Mutating a minibinder against RuvC

A phenylalanine on a helix of RuvC, the bacterial Holliday junction resolvase, marked the binding site. Together with nearby isoleucines and a leucine it formed a hydrophobic patch, bordered by a tyrosine and several polar and charged residues. The binder was a helical miniprotein of 63 residues.

Target sequence: MNEGTLIAVYPNTTGFGYVILNEKAEILDFGIITIRPAKNEKCIEKIKEVVGYFQPSILILENYENSVKSERIKELIKQIYSCVTEGIKIFEYSREQVKDTFEIFGARNKYEISQKISEIYPELKTKLPNKRKPWEPENYYQGIFDALALVLTHQYLND

Starting binder sequence: MVDTERAINSPELPRRFPEHYGFLVRVLRRYSSLPEIARAVEKELTAKEAFFFLRFVNRFAIQ

A model of the two together, with the target as the first chain:
């Protein structure tokens, strides 16, 4: 287990985004895992692979308590809890907690939060979704920014 | 509101932020809310520096 190493996992309809940071908020890895068709068994398999490789001491999730997320995603969250080895601490943050944290930095919505994150991590600027363009694909990298927002919220609240 | 006197007197402030220490002390003496402090450092610190500094300042937020 690598003390000080954190992972955030952000499930969505096609798989999940993730990010790995150390205690100095340096990015060690990030990715978008697409699963076709989206099945929780495969998602858990991939999450276990990433967790097994990086051996984080902390796992961070969004709190979906007041969310209208699909039943599959709610079940996936339960399975993540059951599959985490003893010694990995799990933290949850609500969408409002993330918004409140980034409001300090002047970011008021998901796009502005992603923009702020790209300012903190300039290496991600090329992955930042542009504002609406008719020919652009959907926001492939959004899951990485959503996962980063969770980790940075955690680190802001727990310095 | 932030207990800025505690932040100024913390030995971590000069240790963690040596390049900006004098400026950050002046900001903490002038402003006591997180939004004001964030705006005051915006033009002097990079986004990453500001994030680390505001994490530090938040430890002294008055509940």
């Amino acid at each position: 287990m690598n003390e000080g190493t954190l992972i955030a996992v952000y499930p969505n309809t096609t798989g999940f985004g993730y990010v790995i940071l150390n205690e100095k908020a340096e990015i060690l890895d990030f990715g978008i895992i697409t699963i076709r068709p989206a099945k929780n068994e495969k998602c858990i398999e991939k999450i276990k692979e990433v967790v097994g490789y990086f051996q984080p001491s902390i796992l961070i999730l969004e709190n979906y308590e007041n969310s209208v997320k699909s039943e599959r995603i709610k079940e996936l969250i339960k399975q993540i809890y059951s599959c985490v080895t003893e010694g990995i601490k799990i933290f949850e943050y609500s969408r409002e907690q993330v918004k409140d944290t980034f409001e300090i930095f002047g970011a008021r919505n998901k796009y502005e939060i992603s923009q702020k994150i790209s300012e903190i991590y300039p290496e991600l600027k090329t992955k930042l979704p542009n504002k609406r363009k008719p020919w652009e694909p959907e926001n492939y990298y959004q899951g990485i920014f959503d996962a980063l927002a969770l980790v940075l919220t955690h680190q802001y609240l727990n310095d | 509101m932030v207990d800025t006197e505690r932040a100024i007197n913390s030995p971590e402030l000069p240790r963690r932020f040596p390049e900006h220490y004098g400026f950050l002390v002046r900001v903490l003496r002038r402003y006591s809310s997180l939004p004001e402090i964030a705006r005051a450092v915006e033009k002097e610190l990079t986004a990453k520096e500001a994030f680390f500094f505001l994490r530090f300042v938040n430890r002294f937020a008055i509940q």

All structures were computational predictions, and every effect on binding was calculated from the modelled interface rather than measured.

At the start, binder helix 4 lay against target I104. Binder helix 5 crossed target F105, I120 and L152 and continued to Q155, Y156 and D159. Each mutant was made from the running best, initially the starting design, and compared with it. All mutations were in the binder.

The first mutant carried K48L, replacing a helix 5 lysine that rested against target I120. Computed binding went down sharply, and the starting design was kept. The mutant could not be placed reliably on the target, so its contacts offered no explanation. Lysine may have suited this edge of the patch by combining a hydrocarbon stem with a water-friendly tip.

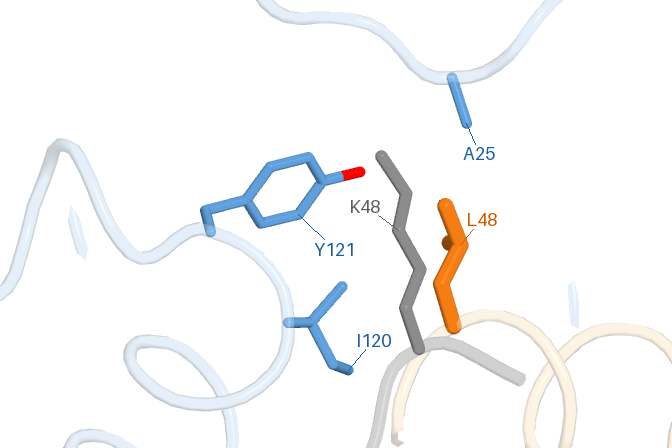
K48L beside target A25, I120 and Y121, with the old side chain in gray, the new one in orange and target residues in blue. Only one of the repeated predictions is pictured each time, with dashes for its possible hydrogen bonds; a bond that most other predictions lack is treated as absent in the text.

L34Y and F51V came together. L34 on helix 4 had touched target I104, while F51 on helix 5 had nestled among target F105, I120 and L152. The pair was predicted to diminish binding greatly and was dropped. No dependable bound arrangement emerged. Valine was probably too short to fill the space of the ring, although the larger tyrosine could also have contributed.

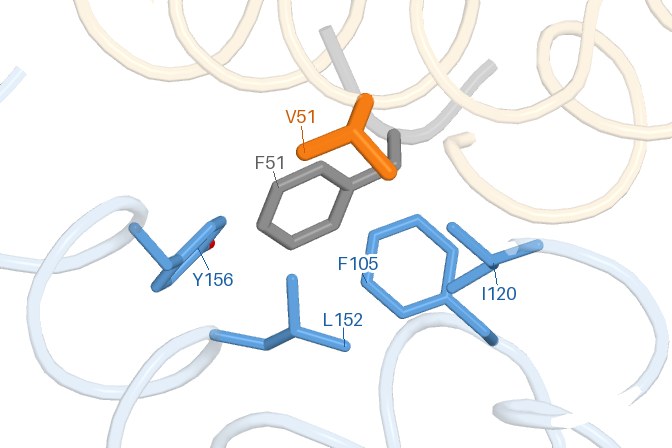
F51V with target F105, I120, L152 and Y156.

P35I replaced a helix 4 proline that had no lasting contact with the target. Computed binding went up, and this mutant became the running best. I35 only grazed target I104. Since proline lacks the backbone NH used in helical hydrogen bonds, the gain may have reflected a better-formed helix as much as the small hydrophobic contact.

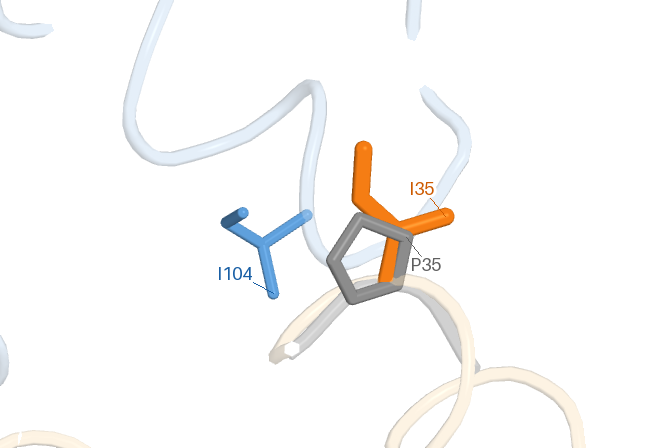
P35I next to target I104.

The next mutant combined A38E and F56H. A38 on helix 4 had sat against target I104, and F56 on helix 5 had just brushed target D159. Predicted binding fell steeply, and neither mutation was kept. E38 reached target I104 and F105, while H56 made no persistent contact. A charge against the hydrophobic patch may have been costly, but its effect could not be separated from losing the phenylalanine.

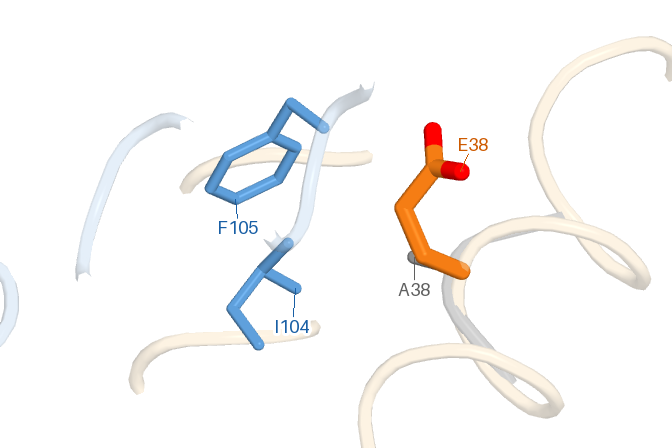
A38E with target I104 and F105.

R16N changed the helix 2 arginine that formed a salt bridge with target D159. This single mutation was predicted to diminish binding severely, leaving the running best unchanged. N16 had no stable hold on the target, which suggested that the position needed length and positive charge to engage the aspartate.

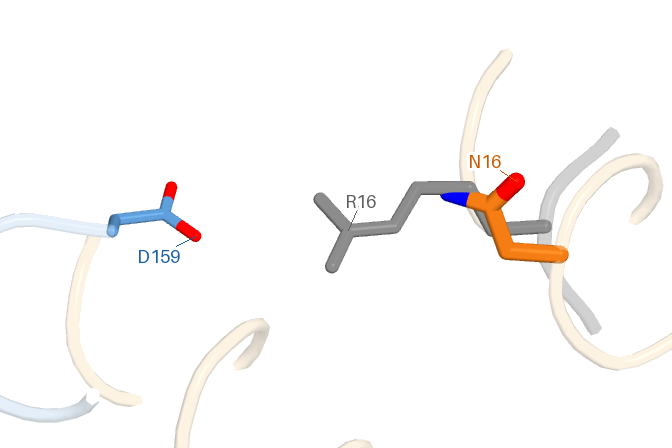
R16N and target D159.

A38M was paired with N58V. A38 had contacted target I104, and N58 on helix 5 had lain against target Y156, with hydrogen bonds that included one to its backbone. Computed binding went far down, and the pair was discarded. The modelled placement was too uncertain to read. Valine's side chain cannot form hydrogen bonds and is a poor fit for helices, though crowding by methionine was also possible.

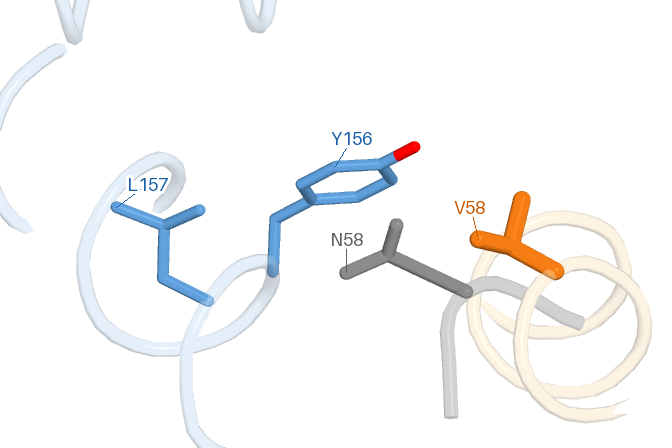
N58V near target Y156 and L157.

S10D and A38N changed a loop serine with no regular target contact and, again, the alanine beside target I104. Together they were predicted to boost binding, and both joined P35I in the running best. D10 stayed off the target, whereas N38 hydrogen-bonded to the I104 backbone and leaned on F105. Binder I35 and L54 now pressed against I104, and binder F51 reached target Y156, although binder N58 lost its bond to the Y156 backbone and binder F52 left target K24. The asparagine, able to satisfy a backbone group without burying a charge, seemed the likelier contributor, but it was not tested alone.

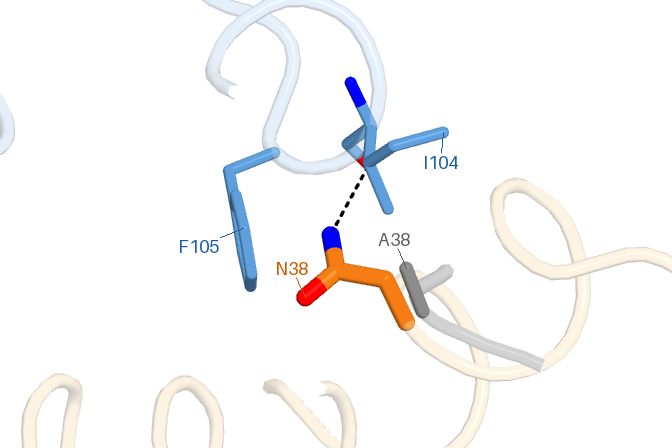
A38N beside target I104 and F105.

E44R reversed the charge of a helix 4 residue that had no sustained contact with the target. Computed binding stayed about the same, and the mutation was not carried forward. R44 did not engage the target either, consistent with a position facing solvent.

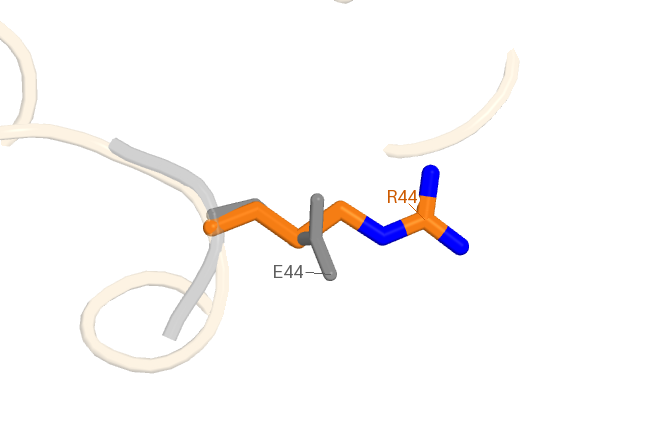
E44R, with no target residue near enough to draw.

F56R replaced the helix 5 phenylalanine that skimmed target D159. Computed binding dropped a long way, so F56 was retained. Despite its positive charge, R56 found no steady partner on the target. Elsewhere, gains included a salt bridge from binder E42 to target K116, but binder R16 lost its bridge to D159 and binder L54 came off target I104. Taken with the F56H mutant, this suggested that the phenylalanine helped hold the binder's own helices in position.

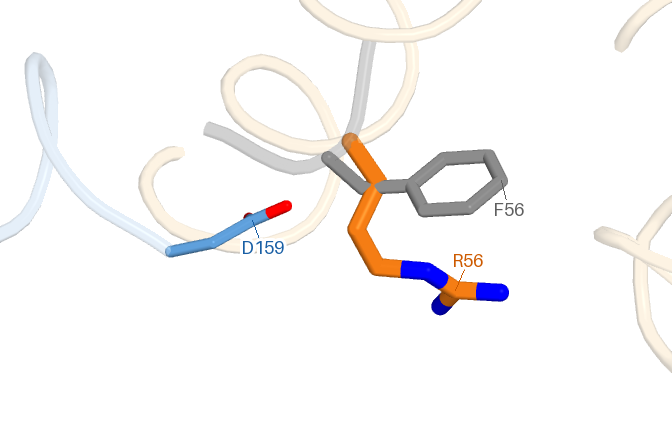
F56R near target D159.

L54V, R55N and N58E all fell on helix 5. L54 had covered target I104 and F105, R55 had stretched along target Q155 and Y156 to a salt bridge with D159, and N58 had touched Y156. The set was predicted to diminish binding heavily and was set aside. V54 kept only F105 and N55 only Y156, while E58 hydrogen-bonded to Y156. Reduced packing and the missing salt bridge probably outweighed that bond.

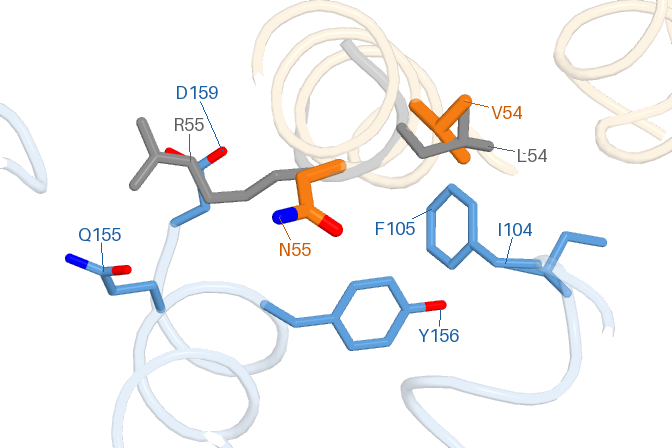
R55N and L54V with target I104, F105, Q155, Y156 and D159.

Another mutant carried L34F, A50T and L54S. Both leucines had rested on target I104, L54 had also met target F105, and A50 on helix 5 had lightly touched F105. Computed binding went down steeply, and the running best stood. F34 only brushed target I104 and Y156, T50 still grazed F105, and S54 retained F105 alone. Binder I35 also lost its packing, so poorer coverage of I104 was a plausible cause.

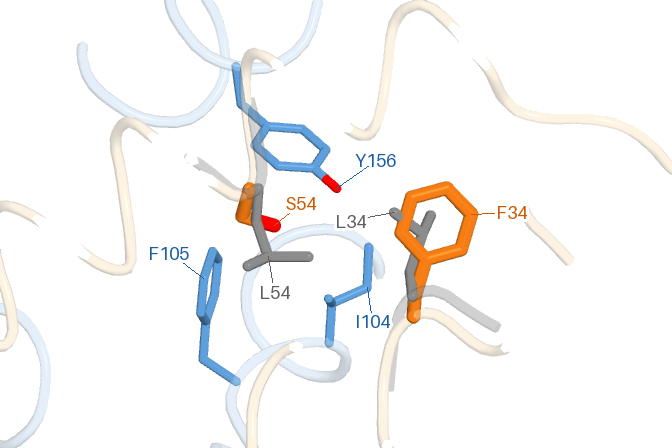
L54S and L34F with target I104, F105 and Y156.

E42M and R59Y removed two charges. E42 on helix 4 had been in faint contact with target F105, and R59 on helix 5 had lain against target D159 in a salt bridge. A large fall in computed binding ruled out the pair. The mutant had no trustworthy position on the target. Tyrosine could not have replaced the charge pairing, a possible reason, though E42M may have shared the cost.

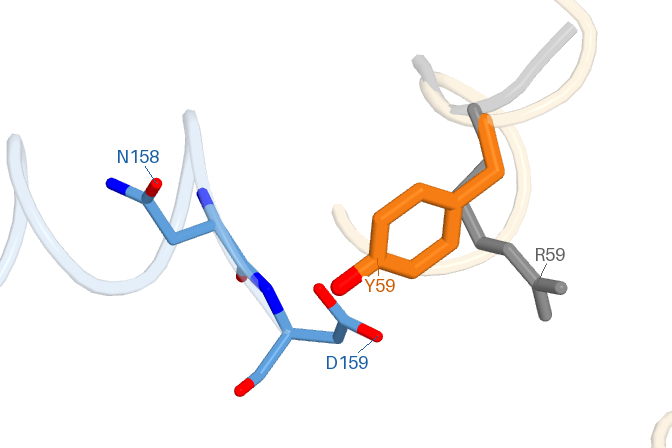
R59Y beside target N158 and D159.

L24I, F52E and L54M were tried together. L24 on helix 3 had made no consistent target contact, F52 on helix 5 had rested on target A25, and L54 had spanned target I104 and F105. Computed binding went up, and all three entered the running best. I24 stayed clear of the target, E52 scarcely reached A25, and M54 lay against F105 alone. The new contacts appeared elsewhere: binder E42 formed a salt bridge with target K116, binder F51 reached target Q155, and binder N58 regained its bond to the backbone of target Y156. The helices may have settled more favorably, but no single mutation could be credited.

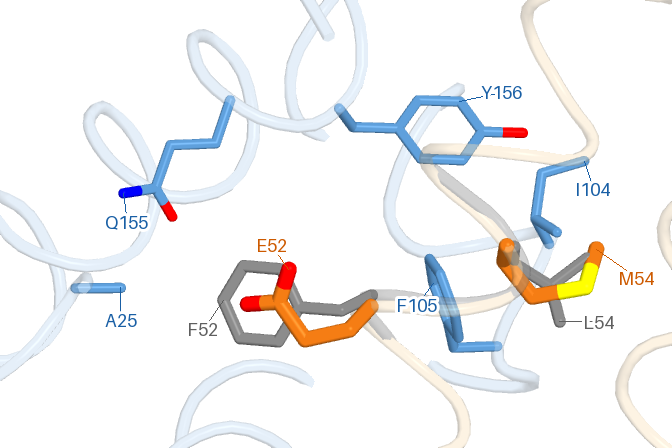
L54M and F52E with target A25, I104, F105, Q155 and Y156.

F51S, N58D and R59V altered helix 5. F51 had been surrounded by target F105, I120, L152, Q155 and Y156, N58 had hydrogen-bonded to Y156, and R59 had held target D159 by both side chain and backbone. The combination was predicted to diminish binding drastically and was not kept. No reliable complex was obtained. As with the F51V mutant, shrinking the ring probably left a hollow, here compounded by a less positive surface near D159.

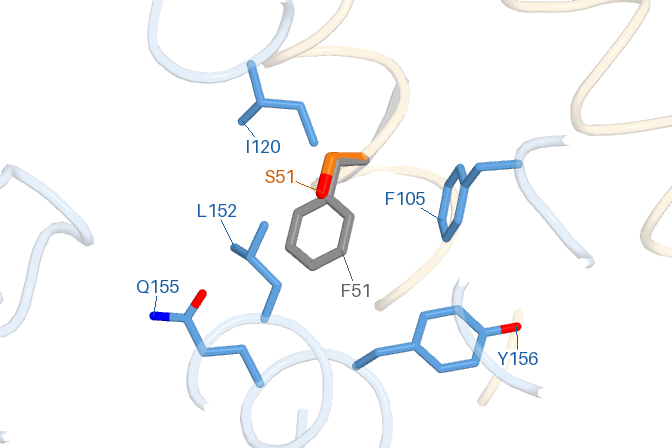
F51S, with the mutant overlaid on the earlier design's pose, among target F105, I120, L152, Q155 and Y156.

N38L came with I62K. N38 had bonded to the backbone of target I104 and touched target F105, while I62, in a loop, had no lasting target contact. Computed binding went down, and both were left out. L38 still met F105 but could not form the hydrogen bond, and K62 remained unengaged. Binder I35 also slipped off I104, and binder F51 off target Q155. This supported a role for the asparagine's bond, without excluding an effect of I62K.

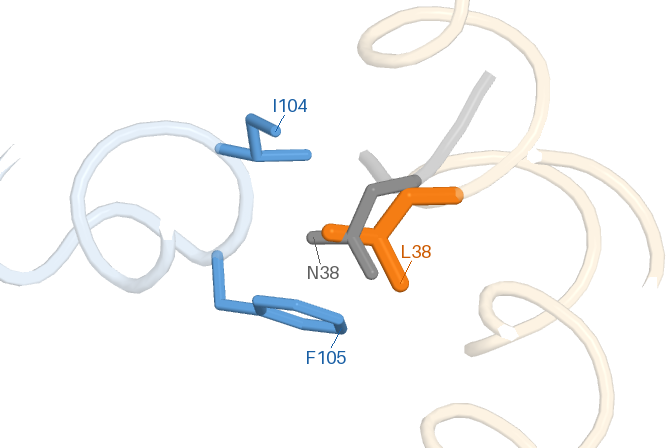
N38L against target I104 and F105.

R16H, N38W and R55K replaced two arginines bridged to target D159 and the asparagine bonded to the backbone of target I104. Predicted binding went down greatly, and the running best was retained. H16 lost contact, while K55 kept its packing but neither the salt bridge nor the arginine's bond to the backbone of target Q155. Binder R59 also loosened on D159. W38 spread over target I104, F105 and K116 and bonded to the F105 backbone, but apparently did not make up for the weakened polar network.

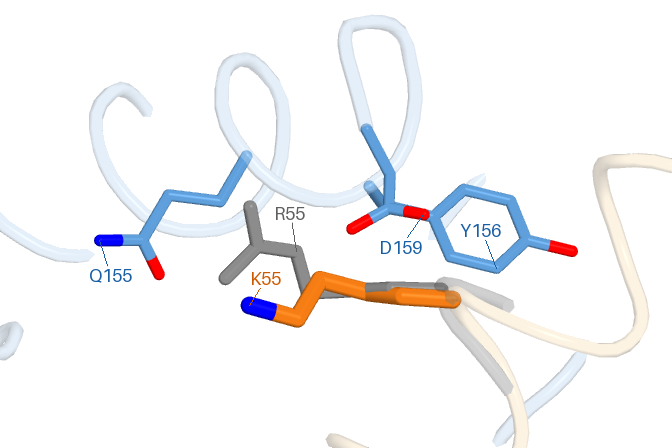
R55K with target Q155, Y156 and D159.

The best design overall carried S10D, L24I, P35I, A38N, F52E and L54M. Its computed binding was far above that of the starting design, and its interface was predicted with confidence.

Final binder sequence: MVDTERAINDPELPRRFPEHYGFIVRVLRRYSSLIEINRAVEKELTAKEAFEFMRFVNRFAIQ

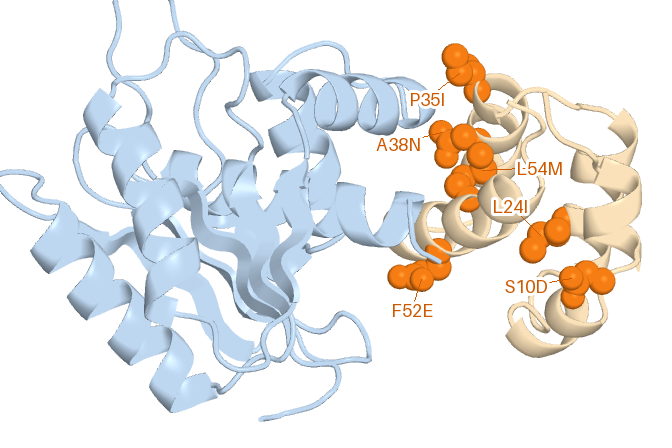
The whole final complex, with the target in pale blue, the binder in pale orange and side chains that differ from the start as orange spheres.

The predictions favored a binder that covered the hydrophobic patch of RuvC and made polar contacts around its rim. At the center, this meant a large aromatic at binder position 51 among target F105, I120 and L152, leucine or methionine at 54 against F105, and aliphatic side chains at 34 and 35 over target I104. Binder A47 and K48 lay over I120. Around the rim, the favored design used asparagines at 38 and 58 to bond to the target backbone, glutamate at 42 opposite target K116, and arginines at 16, 55 and 59 converging on target D159.

The clearest things to avoid, each predicted from a single mutation, were trading binder R16 for a short neutral residue, K48 for leucine, or F56 for arginine, even though F56 hardly met the target. Combined mutations also argued against small side chains at 51 and 54, aromatics at 34, acidic or bulky hydrophobic residues at 38, and giving up the amide at 58 or the arginines at 55 and 59.